User: The target is the transcriptional regulator CtsR from Bacillota.

Target sequence: MPTIADYIAEYIRVLFAESDDVYIEIQRNDLAAKFGCAPSQINYVLATRFTTQSGFVVESRRGGGGFIRIFKLSAEQPGDLLRECYRRIGTSISAADVRSIIVHLTEEQILSEREALMMYAAVDDATLNLDSAWRNRLRANILKAMLASLARQCKRKGDADHDLRKV

Starting minibinder: DKEELLEKAKDRFKEILMSLDPEFLKKNPVAKVFYKVFVKNKKSFLENNPDASDEELEKKFEEDIEKFEEQLKPVLKNEREEEKQ

Predicted complex (target, then binder):
């Protein structure tokens, strides 16, 4: 049987299906009232169902009226390549495959050279210092987090002229 | 026939939704969410239980419809009170 968390998660997914934006904003207390639960239950749903591994990034503002921003990494906005890369990472990725992704994003001018160098350093084998299986899983999570951050930046610049890189 | 049983269960749950909130398809996204979760749950059950008999499926779906209704009623009550304010 589904739990209240399952219904809350599906409601959020319906909001995404009805929105053209990469993110939605929800007031935590309004959502909690709608489902007759405590705001802490909303936090639980976000932490367990809307993860970087599932293709979401959640930002919350404690003092700003209880708003929650949920970003979905999808193909429908600038950064279709970011979405494709995100989907292909899966739960585990080697250092060689990460390099392939970063090179491709740099060639498409989504990453600057400086950004690419920082990303290599962050996910390098020496940096992660774990057994290879755990290292590859952590590398995937870190890379997904970095791609999600880029997607938020692209959303803010998404309406910009696509010709800017030609100049 | 598993597809026929699924369609019967979907129709019965939709009837329950209509009896609890006759305008749910027009105004109440929460009831729509409950319908979607019900359908997804029953499809997953069919996929995970390919050898279940038609009798077992009918009994399971009927039992689950009652449980879904119990989960739904308090949420719809909260929704109506919220709209009145």
């Amino acid at each position: 049987m589904p739990t209240i968390a399952d219904y809350i998660a599906e409601y959020i997914r319906v909001l995404f299906a009805e929105s053209d934006d990469v993110y939605i904003e929800i007031q935590r207390n309004d959502l909690a009232a709608k489902f007759g639960c405590a705001p802490s239950q909303i936090n639980y749903v976000l932490a367990t169902r809307f993860t970087t591994q599932s293709g979401f990034v959640v930002e919350s503002r404690r003092g700003g009226g209880g708003f929650i921003r949920i970003f979905k990494l999808s193909a429908e906005q600038p950064g279709d390549l970011l979405r494709e890369c995100y989907r292909r990472i899966g739960t585990s990725i080697s250092a060689a495959d990460v390099r392939s992704i970063i090179v491709h994003l740099t060639e498409e001018q989504i990453l600057s050279e400086r950004e690419a160098l920082m990303m290599y350093a962050a996910v390098d084998d020496a940096t992660l210092n774990l057994d290879s299986a755990w290292r590859n899983r952590l590398r995937a999570n870190i890379l997904k987090a970095m791609l999600a951050s880029l997607a938020r930046q692209c959303k803010r610049k998404g309406d910009a002229d696509h010709d800017l890189r030609k100049v | 026939d598993k597809e026929e049983l699924l369609e019967k269960a979907k129709d019965r749950f939709k009837e329950i939704l209509m009896s609890l909130d006759p305008e749910f398809l027009k105004k109440n996204p929460v009831a729509k969410v409950f319908y979607k979760v019900f359908v997804k749950n029953k499809k997953s059950f069919l996929e995970n239980n390919p050898d279940a008999s038609d009798e077992e499926l009918e009994k399971k779906f009927e039992e689950d419809i009652e449980k879904f209704e119990e989960q739904l009623k308090p949420v719809l009550k909260n929704e109506r009170e919220e709209e009145k304010q």

Model: All structures and binding outcomes here are predictions, so experiments might show something different.

User: Binder residues P29, K36 and N41 touch the target's Y11, V14 and P2, respectively. Does binding get worse or better with P29->I/K36->R/N41->D?

Model: Better, by prediction, so all three mutations carry forward. I29 reaches target V14 as well as Y11, R36 keeps V14 and adds a salt bridge to E10, and D41 stays against P2. Binder V30 loses contact with target K34. The added hydrophobic contact and charge pairing probably help, though no mutation is tested alone.

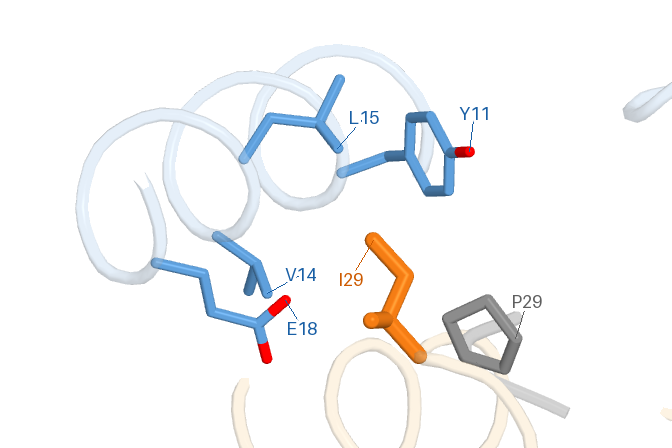
P29->I near target Y11, V14, L15 and E18, with the old side chain gray, the new one orange and target residues blue. Each close-up shows one of several predicted models, with close polar atoms joined by dashes; some don't hold up in repeat predictions, and the text doesn't count them.

User: Binder V37 rests on target P2, Y7 and E10, Q71 hydrogen-bonds to Y7 and the P2 backbone, and E82 pairs with K34. Would you keep or drop V37->M/Q71->L/E82->Y?

Model: Drop it; predicted binding suffers badly, and no reliable bound structure emerges. Methionine may crowd the space valine fills, while the other mutations remove polar interactions.

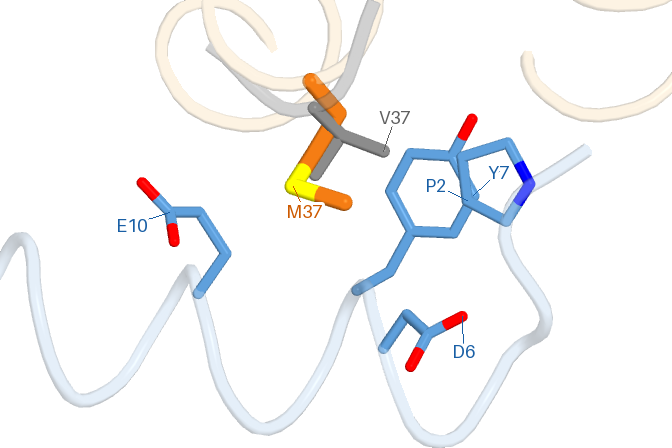
V37->M beside target P2, D6, Y7 and E10.

User: Binder R36 pairs with target E10, D41 touches P2, and Q71 bonds to P2 and Y7. How would you describe the impact of R36->K/D41->E/Q71->G?

Model: Strongly negative in the prediction, with the binder's placement uncertain. Glycine leaves no side chain to cover target Y7 and may loosen the binder's third helix, but the other mutations could contribute.

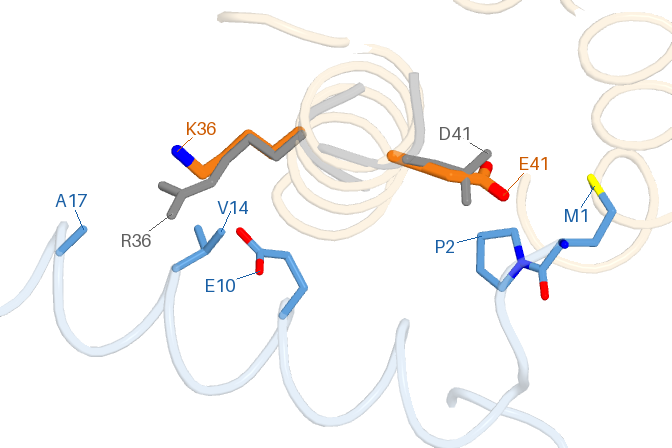
R36->K/D41->E overlaid on the earlier pose, near target P2, E10 and V14.

User: Binder F68 lies against target M1, P2 and Y7. Is F68->E stronger or weaker than the best design so far?

Model: Much weaker, as modelled, with no dependable contacts to inspect. A carboxylate is probably a poor substitute for an aromatic ring against this largely nonpolar patch.

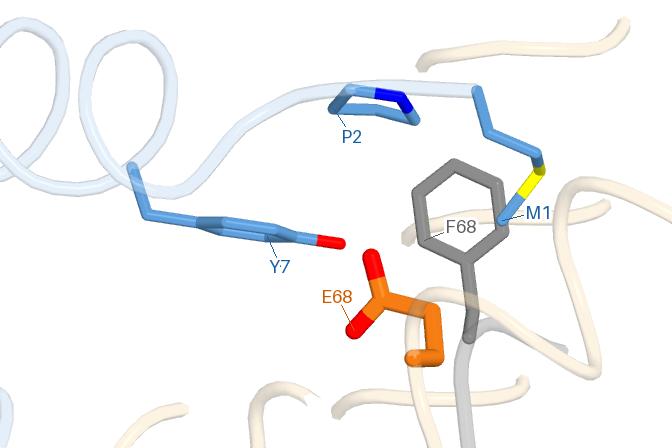
F68->E overlaid on the earlier pose, near target M1, P2 and Y7.

User: Binder F34 and Q71 both contact target Y7, and D64 touches M1. Which better describes F34->L/D64->Y/Q71->F, a stronger binder or a weaker one?

Model: A far weaker one is predicted, and it has no convincing placement. Losing the F34 ring beside target Y7 may matter, but this result cannot judge the mutations individually.

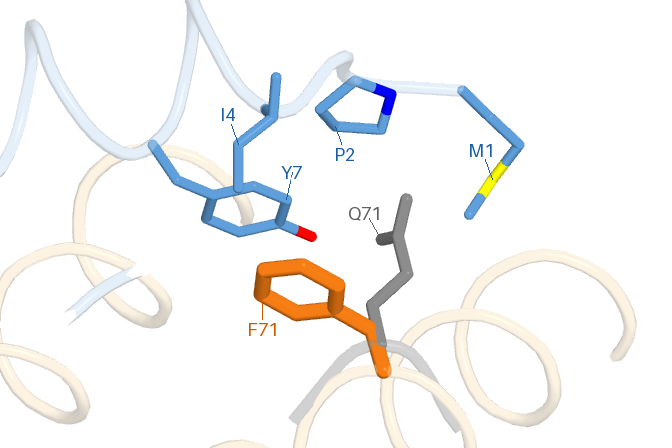
Q71->F overlaid on the earlier pose, near target M1, P2, I4 and Y7.

User: Binder I29 sits against target Y11 and V14. Which direction does binding move with I29->N?

Model: Sharply downward in the prediction, leaving the bound arrangement unclear. Asparagine is similar in size to isoleucine but polar, which suggests that this stretch of the target helix prefers a nonpolar partner.

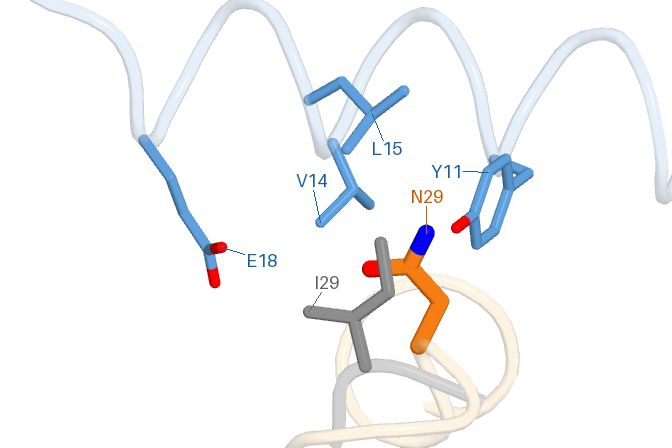
I29->N overlaid on the earlier pose, near target Y11, V14, L15 and E18.

User: Binder F34 touches target Y7, F68 covers M1, P2 and Y7, and E82 pairs with K34. Does binding get worse or better with F34->L/F68->M/E82->D?

Model: Worse, the prediction says, and the new contacts are uncertain. Leucine and methionine remain hydrophobic but may fit around target Y7 less well than flat rings do. The shorter aspartate might also struggle to reach target K34.

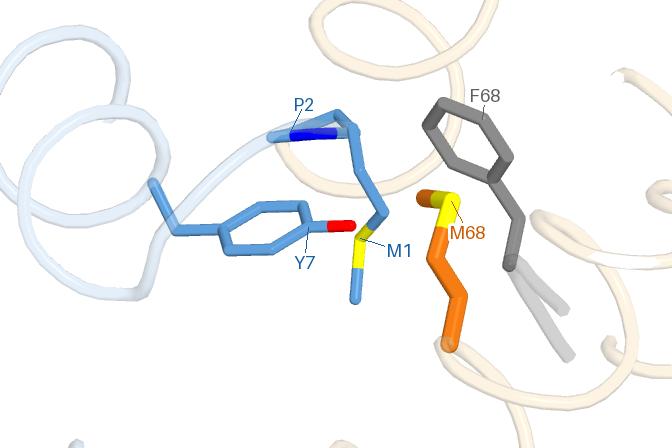
F68->M beside target M1, P2 and Y7.

User: Binder K32 and K40 form salt bridges with target E18 and E10, while F34 meets Y7. Would you keep or drop K32->E/F34->Y/K40->T?

Model: Drop it; computed binding falls steeply, without a trustworthy pose. Both positive partners for those glutamates disappear, and E32 may repel target E18. The hydroxyl added at binder position 34 could also be costly.

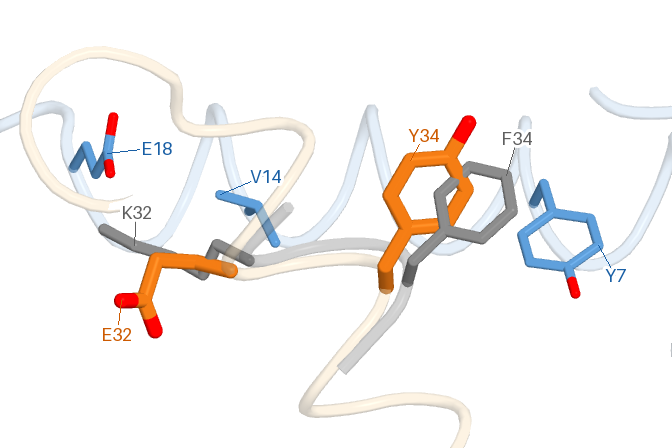
K32->E/F34->Y overlaid on the earlier pose, near target Y7, V14 and E18.

User: Binder D64 touches target M1, and V75 touches target F35. What is the impact of D64->Y/V75->A?

Model: Negative, as predicted. Y64 contacts target P2, A75 has no stable contact, and binder V30 regains target K34. Binder F68, meanwhile, loses M1, P2 and Y7. The bulky tyrosine may displace F68, and alanine is probably too short to reach target F35.

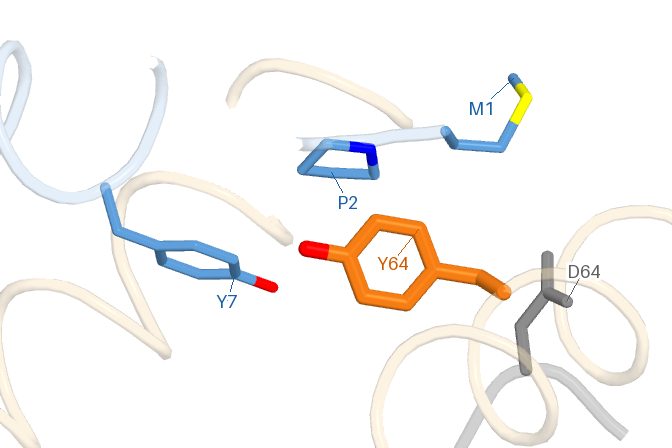
D64->Y beside target M1, P2 and Y7.

User: Binder F34 meets target Y7, while R36 lies along V14 and pairs with E10. Is F34->Y/R36->Y stronger or weaker than the best design so far?

Model: Far weaker by prediction, with no settled binding geometry. Tyrosine cannot replace arginine's salt bridge, and at binder position 34 it may bury a hydroxyl without a partner.

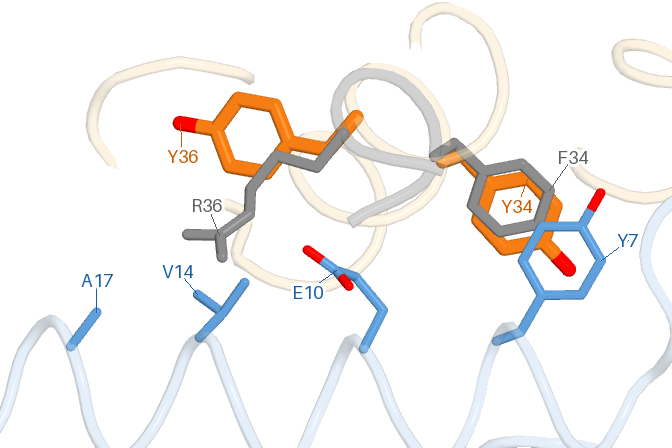
F34->Y/R36->Y beside target Y7, E10, V14 and A17.

User: F34->E changes only that binder ring next to target Y7. Does it make a stronger binder or a weaker one?

Model: A much weaker one, as computed, and its contacts cannot be assigned. This isolates position 34, where a charge probably disrupts packing against target Y7 or within the binder itself.

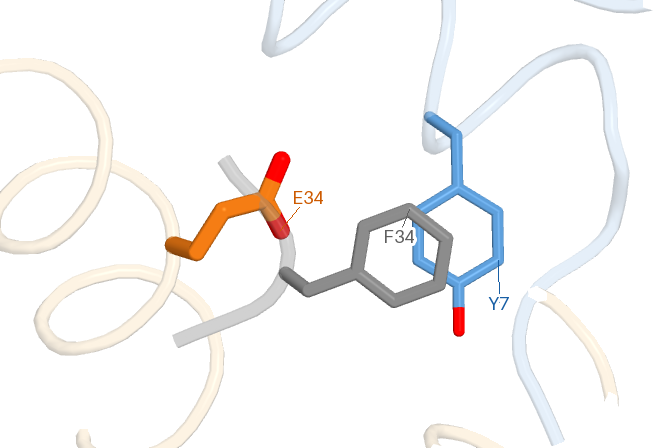
F34->E overlaid on the earlier pose, near target Y7.

User: Binder I29 touches target Y11 and V14, V33 nestles among Y7, E10, Y11 and V14, and K67 meets M1. Which way does binding move with I29->P/V33->H/K67->E?

Model: Steeply downward in the prediction, with no clear docking position. Histidine may be too bulky for valine's niche, though the return to proline and the charge reversal could share the blame.

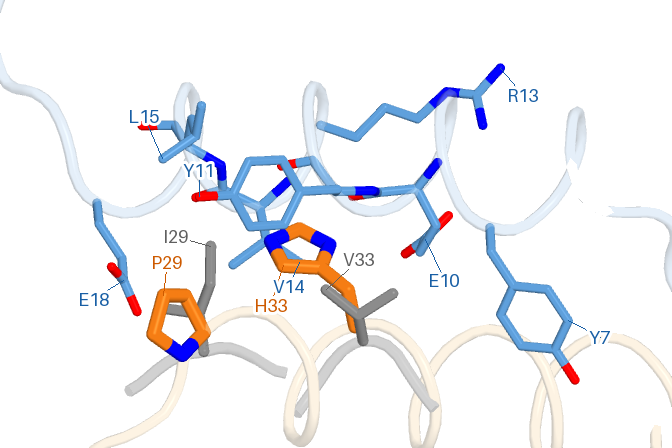
I29->P/V33->H overlaid on the earlier pose, near target Y7, E10, Y11 and V14.

User: Binder K32 pairs with target E18, F34 touches Y7, and D64 touches M1. Is binding worse or better with K32->Y/F34->M/D64->Y?

Model: Much worse, by prediction, and the complex is too uncertain to read. Losing the salt bridge and the F34 ring are both plausible causes. The first variant remains the best design so far.

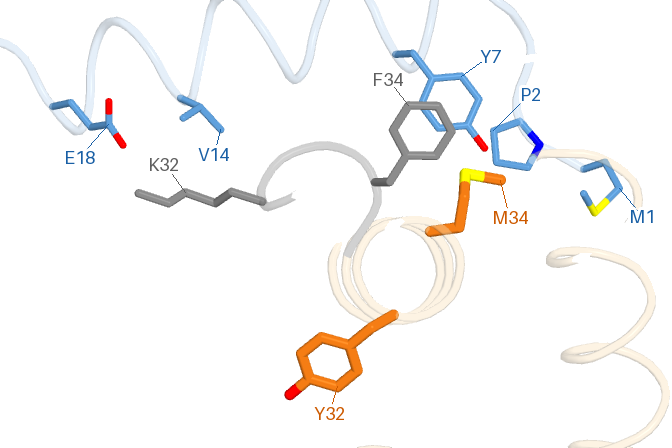
K32->Y/F34->M overlaid on the earlier pose, near target Y7, V14 and E18.

User: Binder V33 contacts target Y7, E10, Y11 and V14. Would you keep or drop V33->T?

Model: Keep it; predicted binding improves, and T33 carries forward. It touches only target E10 and Y11, while binder K32 gains V14, N78 gains K34, and D64 loses its steady contact with M1. Threonine preserves valine's small, branched shape, and its hydroxyl may suit the polar surroundings of E10, although the contacts do not clearly explain the gain.

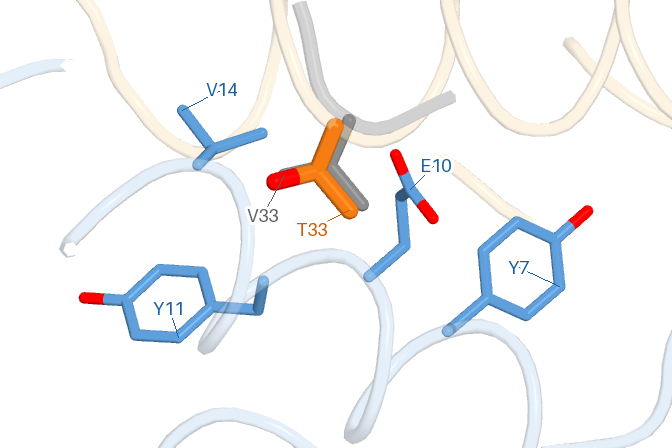
V33->T beside target Y7, E10, Y11 and V14.

User: Binder K40 pairs with target E10 but sits near the like-charged R13, D64 only grazes M1, and E82 pairs with K34. How does K40->A/D64->F/E82->D affect binding?

Model: Very negatively, as modelled, with no credible pose. Losing the bridge to target E10 may outweigh any relief from R13, while the new ring or the shortened acid could add to the cost.

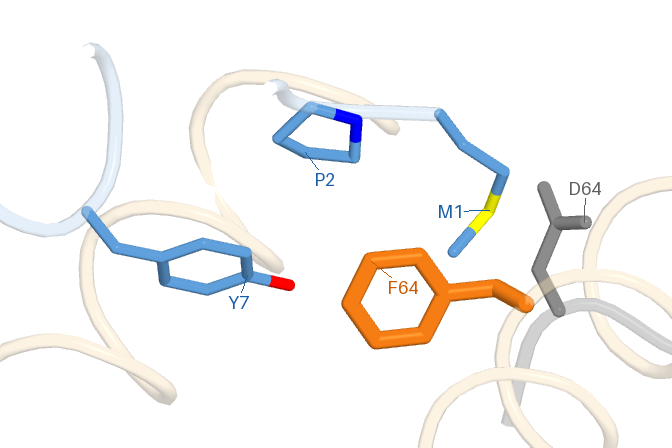
D64->F overlaid on the earlier pose, near target M1, P2 and Y7.

User: Binder Q71 lies against target Y7 and hydrogen-bonds to it, while P74 has no lasting target contact. Is Q71->F/P74->Q stronger or weaker than the best design so far?

Model: Stronger, by prediction, so both mutations stay. F71 gives up the hydrogen bond but contacts target Y7 and F35, and binder D64 regains M1. Q74 makes no steady contact, though replacing proline may stabilize the helix. Either mutation could drive the gain. Q71->F also appears in the much weaker predicted variant with F34->L/D64->Y, so the surrounding sequence seems to matter.

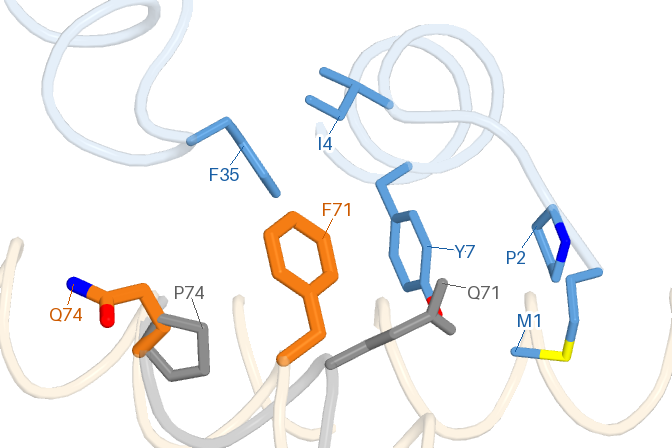
Q71->F/P74->Q beside target M1, P2, I4, Y7 and F35.

User: Which design is best overall?

Model: The one carrying P29->I/V33->T/K36->R/N41->D/Q71->F/P74->Q. It is predicted to bind far better than the starting design, with a confidently modelled interface.

Final sequence: DKEELLEKAKDRFKEILMSLDPEFLKKNIVAKTFYRVFVKDKKSFLENNPDASDEELEKKFEEDIEKFEEFLKQVLKNEREEEKQ

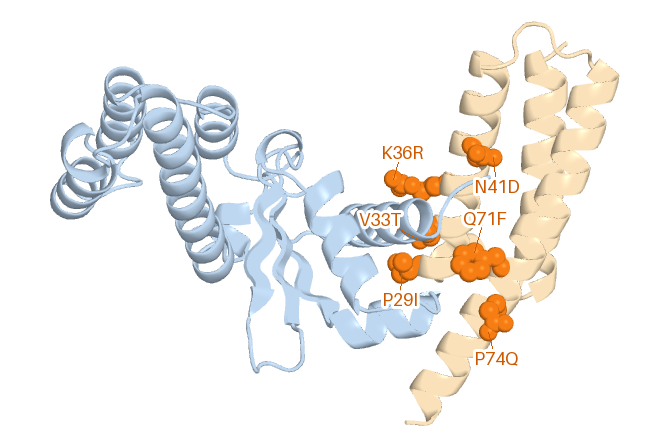
The final complex, with the target pale blue, the binder pale orange and side chains that differ from the start as orange spheres.

User: What does this target want from a binder?

Model: The predictions favor phenylalanines at binder positions 34, 68 and 71 around target Y7, with F68 also covering M1 and P2, and F71 reaching F35. They favor nonpolar I29 against target Y11 and V14, and a compact residue at 33, where threonine beats valine. Binder V37 and V75 extend the packing.

Around that core, the favored design pairs binder K32 with target E18, R36 and K40 with E10, and E79 with K34, while binder N78 hydrogen-bonds to the backbone of target A33 and K34. None of these polar contacts is tested alone.

The clearest things to avoid are a negative charge at binder position 34 or 68 and a polar residue like asparagine at 29. The predictions also disfavor other replacements for F34, aromatics at 64, histidine at 33 and removing the positive charges that face the target's glutamates, though that evidence comes only from combined mutations.